Changing a minibinder against a universal stress protein

We start with an 84-residue minibinder that lays one of its strands along a strand of its target, a universal stress protein from Chromatiales, and rests a helix on the neighbouring surface. Every structure and binding outcome we discuss is a computer prediction, not a measurement.

Here is the target: MSDSLYQHLLLAVDFAPESEPVVARAERMRDRFAARLTLLHIVESVPTAIEYMPMSYSSDGILPDGLELEGELLRAARTQIDAVGERLGVPPGDRLIKIGTTGYTIDETAAELGVDLIIVGNKGRHGLHALLAPSTSKAVLRAQNCDVLCVHLGAGGY

And here is the starting design: MKRRLGIYKNGKNLIIVEYDPGEYPDPDEGPFLFAEADDELEDELIKALKEKDKEKFKEVLKKMEDNFIGKINKKKLEDFLEEQ

A model of the two together, with the target as the first chain:
């Protein structure tokens, strides 16, 4: 039997329903290669804009006043990544939430963990154009010891 | 389900990019392989490239020639297949 092509996959998750194909593809690849799968969600710094994410507040319908937005985003992300992890059978130790710049943080995490395949969704309106542009995906493309799979999310990416 | 894929060399590694319907790579700076593949064909392709198995790769190419696009940058491909 030839060696497995991939032993440790890193999936960058964004929890949008439209991203299910990326999650399903990562699950299929994990199973097909009998690989370890790590889930990574990145909370980008939000300078002024607010993404409303009322997981714990939806029954109230009230936007939080005076609350730490970063803290709320982290708590919501934990709830979401744990739901995905439970569904996929990914152990809690393989469910990571990090704050940072998305492409750079993915590359750094993959290097730290020794990942051999990074799986990302492409949310761009023009995935080919964004990938070829020097400014957009170069941090992810600089993953030095692993392959990268950019899965098309269609128009509805979250 | 078949997807349109571009495969790029990144050092010793591969970058695999899905393309939208109707999109094509820049002919001068595109992937060294551009083709349509389902999950099974994609896996066979990746395995042949990563294992540097020229005979398996030729078999995969035969399956891909029924697709609308099969551009290959022969120089980049040969260099990749001959790396250790």
């Amino acid at each position: 039997m030839s060696d497995s092509l991939y032993q440790h996959l890193l999936l960058a998750v964004d929890f949008a329903p439209e991203s299910e194909p990326v999650v399903a593809r990562a699950e299929r690849m994990r199973d097909r290669f009998a690989a370890r799968l790590t889930l990574l969600h990145i909370v980008e710094s939000v300078p002024t804009a607010i993404e409303y994410m009322p997981m714990s507040y939806s029954s109230d319908g009230i936007l939080p006043d005076g609350l730490e937005l970063e803290g709320e985003l982290l708590r919501a992300a934990r709830t979401q990544i744990d739901a995905v992890g439970e569904r996929l059978g990914v152990p809690p130790g393989d469910r990571l939430i990090k704050i940072g710049t998305t492409g750079y943080t993915i590359d750094e995490t993959a290097a730290e963990l020794g990942v051999d395949l990074i799986i990302v969704g492409n949310k761009g309106r023009h995935g080919l154009h964004a990938l070829l542009a020097p400014s957009t995906s170069k941090a992810v493309l600089r993953a030095q010891n692993c392959d990268v799979l950019c899965v098309h999310l269609g128009a509805g990416g979250y | 389900m078949k997807r349109r894929l571009g495969i790029y060399k990144n050092g010793k590694n591969l970058i695999i990019v899905e393309y939208d319907p109707g999109e094509y790579p820049d002919p001068d700076e595109g992937p060294f392989l551009f083709a349509e593949a389902d999950d099974e064909l994609e896996d066979e392709l990746i395995k042949a490239l990563k294992e540097k198995d020229k005979e398996k790769f030729k078999e995969v190419l035969k399956k891909m020639e029924d697709n609308f696009i099969g551009k290959i940058n022969k120089k980049k491909l040969e260099d990749f297949l001959e790396e250790q």

The binder's second strand pairs with the target through backbone hydrogen bonds, from binder Leu14, Ile16 and Glu18 to target Val148 and Cys150. At one end, binder Asn10 and Asn13 hydrogen bond to the backbone of a target loop. At the other, binder Glu18 forms a salt bridge with target Arg25.

On the binder's first helix, Asp39, Glu42 and Asp43 meet target Arg28, Arg25 and Arg32, while binder Lys50 pairs with target Asp147. Each variant is built on the running best and compared with it, beginning with this design.

1. The changes V17F and D20T are predicted to diminish binding sharply. Beforehand, binder Val17 in the pairing strand lies against target Leu131 and Cys150, and binder Asp20 in the following loop hydrogen bonds to target His152. Afterwards, the binder cannot be placed reliably. The phenyl ring may be too bulky, or the hydrogen bond may be missed, but we cannot separate these possibilities. We keep the starting design.

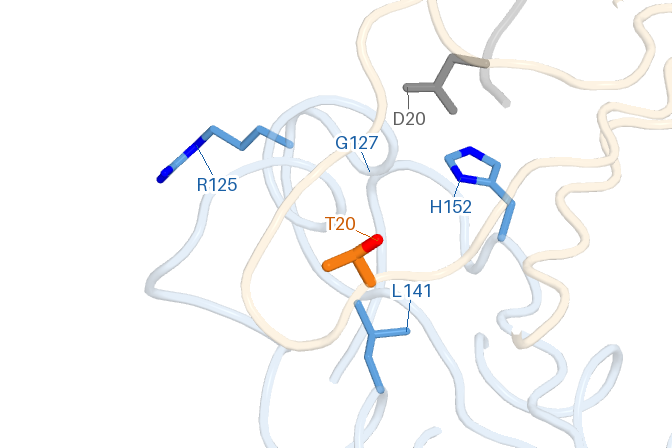
D20T, with the variant laid onto the earlier pose, shows the old side chain in gray, the new in orange, and target Arg125, Gly127, Leu141 and His152 in blue. The close-ups each come from a single predicted structure, whose polar contacts are dashed; the description keeps to bonds found in a majority of the models.

2. I15L is predicted to boost binding. In the pairing strand, binder Ile15 touches target Leu141 and Val148, whereas leucine touches only Val148, so the contacts do not explain the gain. Perhaps moving the side chain's branch away from the backbone eases its fit on this hydrophobic patch. This variant becomes the running best.

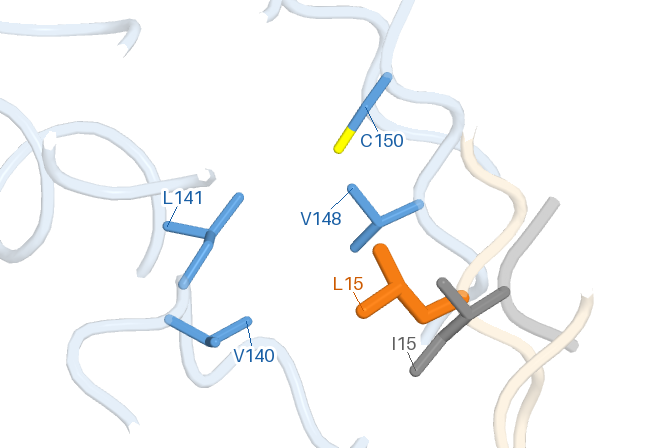
I15L is shown with target Val140, Leu141, Val148 and Cys150.

3. Y19F is predicted to be tolerated, making little difference. It removes a hydroxyl from the binder's second strand, at a position where neither ring keeps a steady hold on the target. That may be why so little happens. We do not carry it forward.

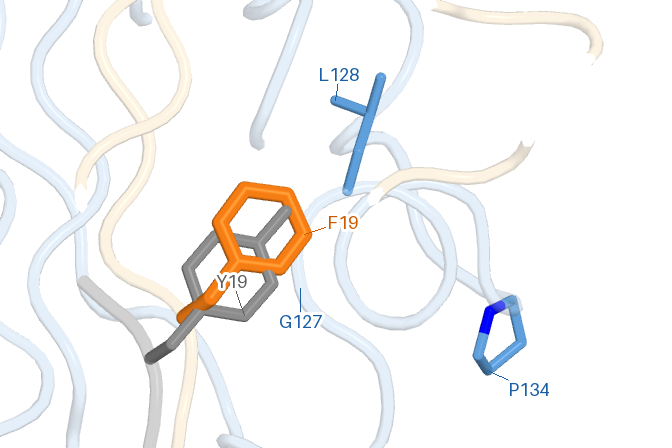
Y19F appears beside target Gly127, Leu128 and Pro134.

4. Together, R3P and D20P are expected to hurt badly. Arg3, in the binder's first strand, rests against target Arg25, close to the like charges of target Arg28 and Arg32, while binder Asp20 bonds to target His152. Neither proline makes lasting contact, the binder shifts, and its Glu18 stops touching target Val151. Proline lacks a backbone amide hydrogen and could disrupt the first strand, although this pair cannot tell us which change is responsible. The running best stands.

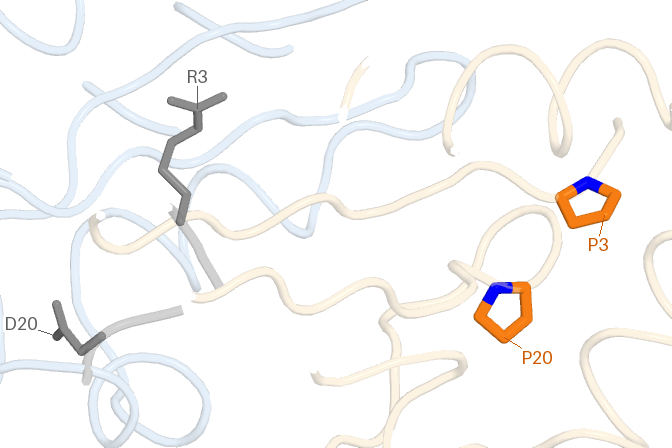
R3P and D20P are shown with the old binder laid onto the new pose and no target residue near enough to draw.

5. With I69P, the variant is inferior by the score. This binder loop position has no stable contact with the target before or after, so the interface offers no explanation. Proline might disturb the binder's own fold. We keep the isoleucine.

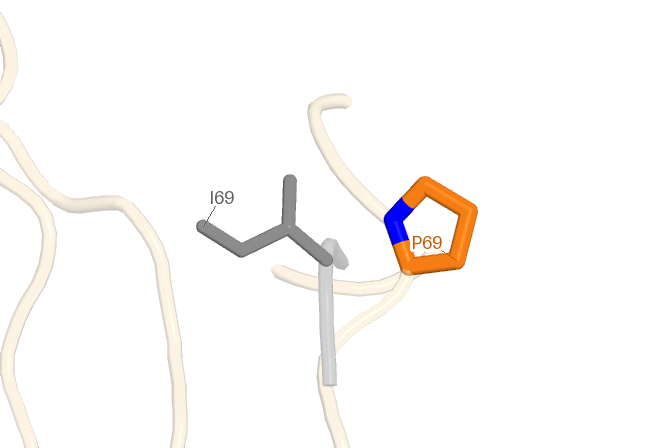
I69P is shown with the old binder laid onto the new pose and no target residue within drawing range.

6. Combining E23L with E29W is predicted to be severely damaging. Both are binder loop positions: Glu23 only grazes target His152, and Glu29 has no regular partner on the target. The variant has no dependable placement, and such slight contacts cannot account for that. Trading charges for hydrophobic groups may upset the loop. Neither change is kept.

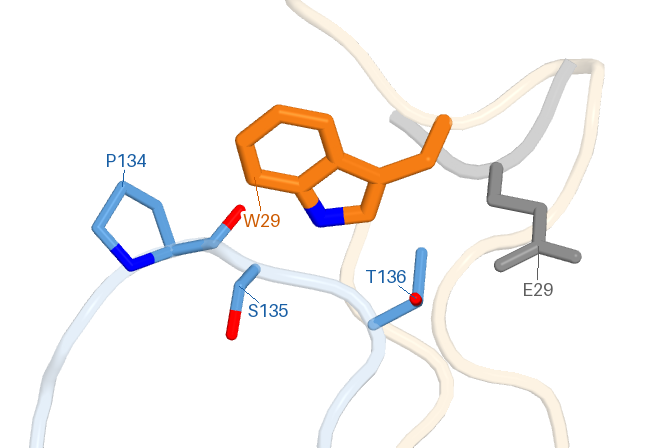
E29W is drawn near target Pro134, Ser135 and Thr136, with the variant laid onto the earlier pose.

7. The pair D20P and D26P is expected to enhance affinity. Binder Pro20 gives up the hydrogen bond to target His152 but still leans on that residue, and binder Glu18 gains a backbone hydrogen bond to it, extending the strand pairing. Binder position 26 stays out of steady contact. The prolines may stiffen the loop in a useful shape, though neither is tested alone. Since D20P also appears in variant 4, R3P now looks the likelier culprit there. Both prolines join Leu15 in the running best.

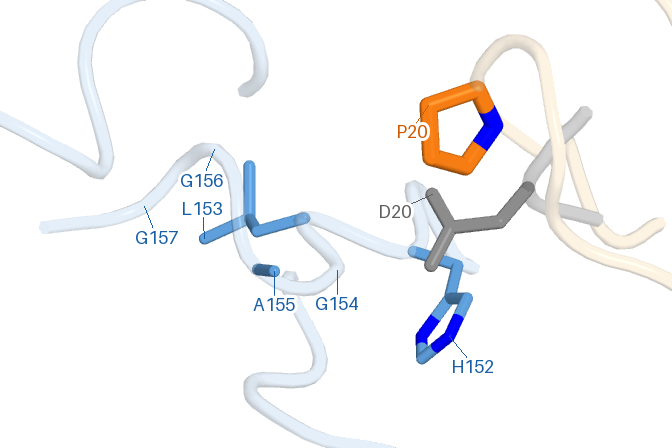
D20P is shown alongside the target stretch from His152 to Gly157.

8. I16W with D39A is expected to reduce affinity greatly. Binder Ile16, in the middle of the pairing strand, sits against target Leu149. Tryptophan preserves that contact and the backbone bonds, and also reaches target Tyr6 and Met29. Meanwhile, alanine at binder helix position 39 loses the aspartate's salt bridge and the hydrogen bond to target Arg32. Crowding by the ring, the lost charge pairing, or both could be at work. Touching more residues does not guarantee a better fit, and we drop this variant.

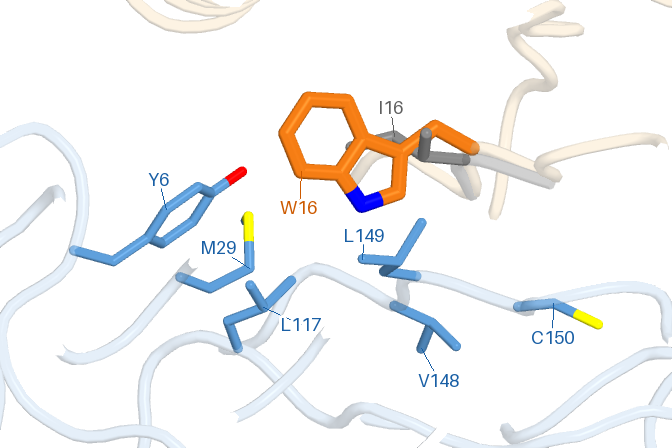
I16W is shown among target Tyr6, Met29, Leu117, Val148, Leu149 and Cys150.

9. On its own, E18T is predicted to diminish binding steeply. Threonine maintains the binder strand's backbone bonds to target Cys150 and His152, but it is short and neutral, and the salt bridge to target Arg25 disappears. Because threonine generally suits strands, we can reasonably infer that the glutamate's charge and reach are what matter. Binder Glu18 stays.

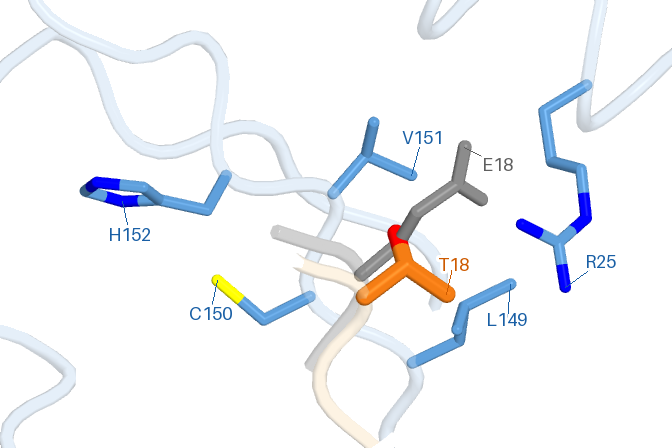
E18T appears with target Arg25 and the strand from Leu149 to His152.

10. D39W is predicted to be tolerated, with no clear gain. The binder helix gives up this position's salt bridge to target Arg32, and the tryptophan spreads over target Arg25, Arg28, Met29 and Arg32. Aromatic rings can lie favorably against arginine and methionine, so the new packing may repay the lost charge pairing. Evidently an acid is not essential here. The running best is unchanged.

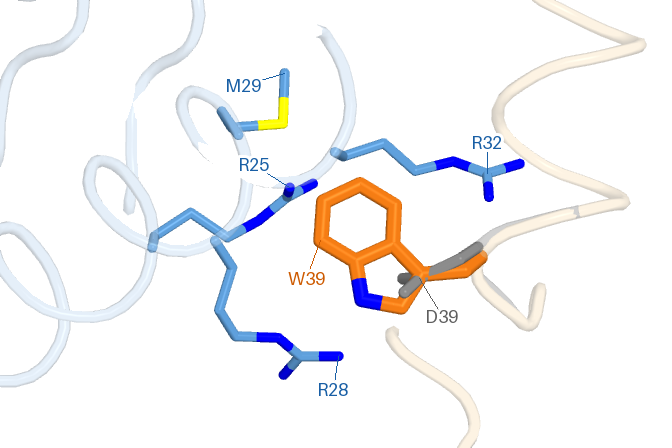
D39W is shown with target Arg25, Arg28, Met29 and Arg32.

11. Changing the helix by D43F and K50G is expected to hurt. Binder Phe43 touches target Arg32 and Phe33 but cannot form the aspartate's salt bridge to that arginine. Glycine at binder position 50 loses the lysine's salt bridge to target Asp147 and its contact with target Tyr6. The binder also moves, and its Glu18 loses the backbone bond to target His152. Lost charge pairs and glycine's tendency to loosen helices are both plausible causes. We take neither change.

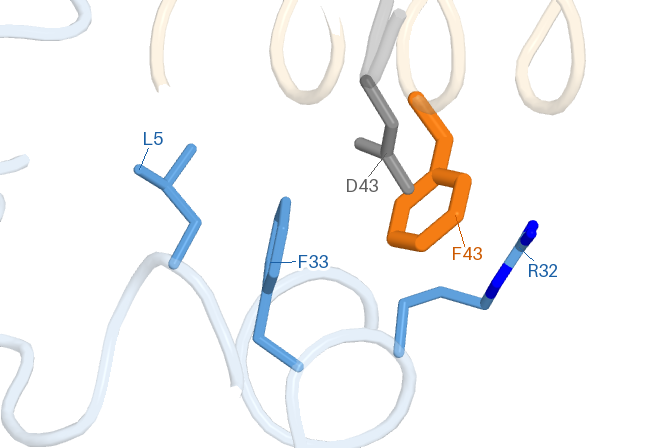
D43F is drawn beside target Leu5, Arg32 and Phe33.

12. A variant carrying R3K and L15I is about level by the score. Lysine leaves a positive charge on the binder near target Arg25 and Arg32. The restored binder Ile15 reaches target Leu131 and Leu132 as well as Val148. Leucine's earlier advantage may therefore depend on its surroundings, or the lysine may offset its loss. We stay with the running best.

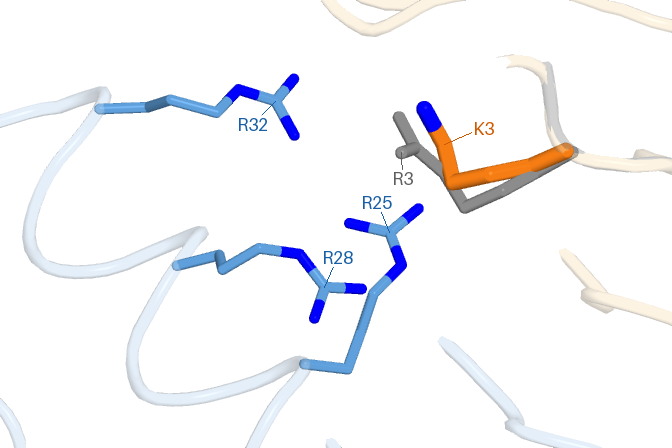
R3K is shown near target Arg25, Arg28 and Arg32.

13. P26E and G30N are expected to leave affinity much as it is. Neither binder loop position engages the target consistently, before or after, although nearby binder Glu23 trades its packing against target His152 for a hydrogen bond. This suggests that binder Pro26 is dispensable and that Pro20 may matter more in variant 7, but it does not prove it. These changes are set aside.

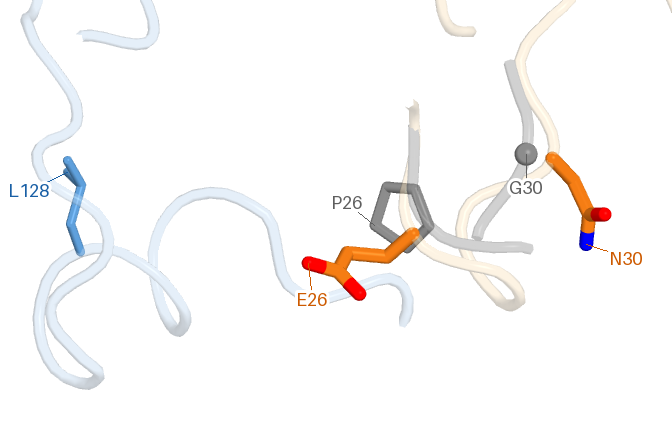
P26E and G30N appear with target Leu128.

14. N10Y and N13V together are predicted to be damaging. Binder Asn10 and Asn13, on the first and second strands, hydrogen bond to the backbone of target Leu141 and Gln144 respectively. Their replacements touch the same residues without those bonds, and valine also loses contact with target Asn145, Cys146 and Asp147. This target loop probably prefers small polar partners for its backbone, though we cannot apportion the loss. Both asparagines remain.

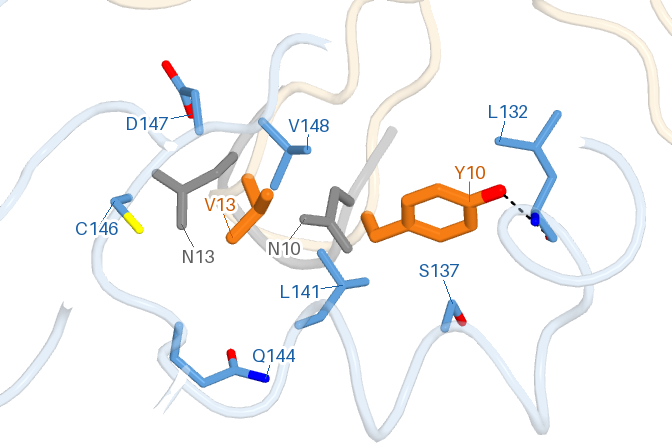
N10Y and N13V are shown with target residues including Leu141, Gln144, Cys146 and Asp147.

15. L14P with Y19F is predicted to be tolerated, neither helping nor hurting appreciably. In the pairing strand, binder Pro14 loses the backbone hydrogen bond to target Asp147 but retains the one to target Val148. Binder Phe19 settles against target Leu128 and His152, which the tyrosine only brushes. Small gains and losses may cancel, and the running best holds.

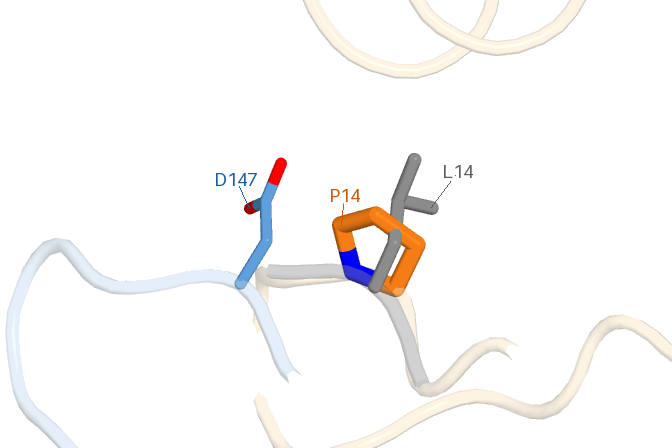
L14P is drawn next to target Asp147.

The overall best is therefore variant 7, which carries I15L, D20P and D26P. It is far superior to the starting design by the score, and its interface is predicted with confidence.

Here is its sequence: MKRRLGIYKNGKNLLIVEYPPGEYPPPDEGPFLFAEADDELEDELIKALKEKDKEKFKEVLKKMEDNFIGKINKKKLEDFLEEQ

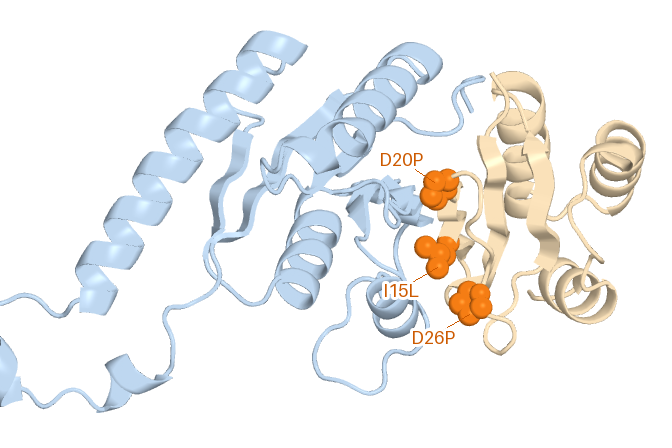
The whole final complex shows the target in pale blue and the binder in pale orange, with the changed side chains Leu15, Pro20 and Pro26 as orange spheres.

So what does this target want from a binder? The predictions favor a strand whose positions 14, 16 and 18 pair with the target backbone from Val148 to His152. Along it, they favor medium-sized hydrophobic side chains at binder positions 15 to 17 and, most clearly, a glutamate at 18 that reaches target Arg25. They also favor keeping binder Asn10 and Asn13 against the target loop, and probably a proline at binder position 20, where the strand ends.

On the binder helix, the predictions favor acids facing the target's arginines and Lys50 facing target Asp147, although binder position 39 accepts tryptophan too. They argue against threonine at binder position 18 and proline at 69. With less certainty, because these changes come in pairs, they also discourage proline at binder position 3, large rings at 16 or 17, hydrophobic replacements for the loop's Glu23 and Glu29, and stripping the charges from helix positions 43 and 50.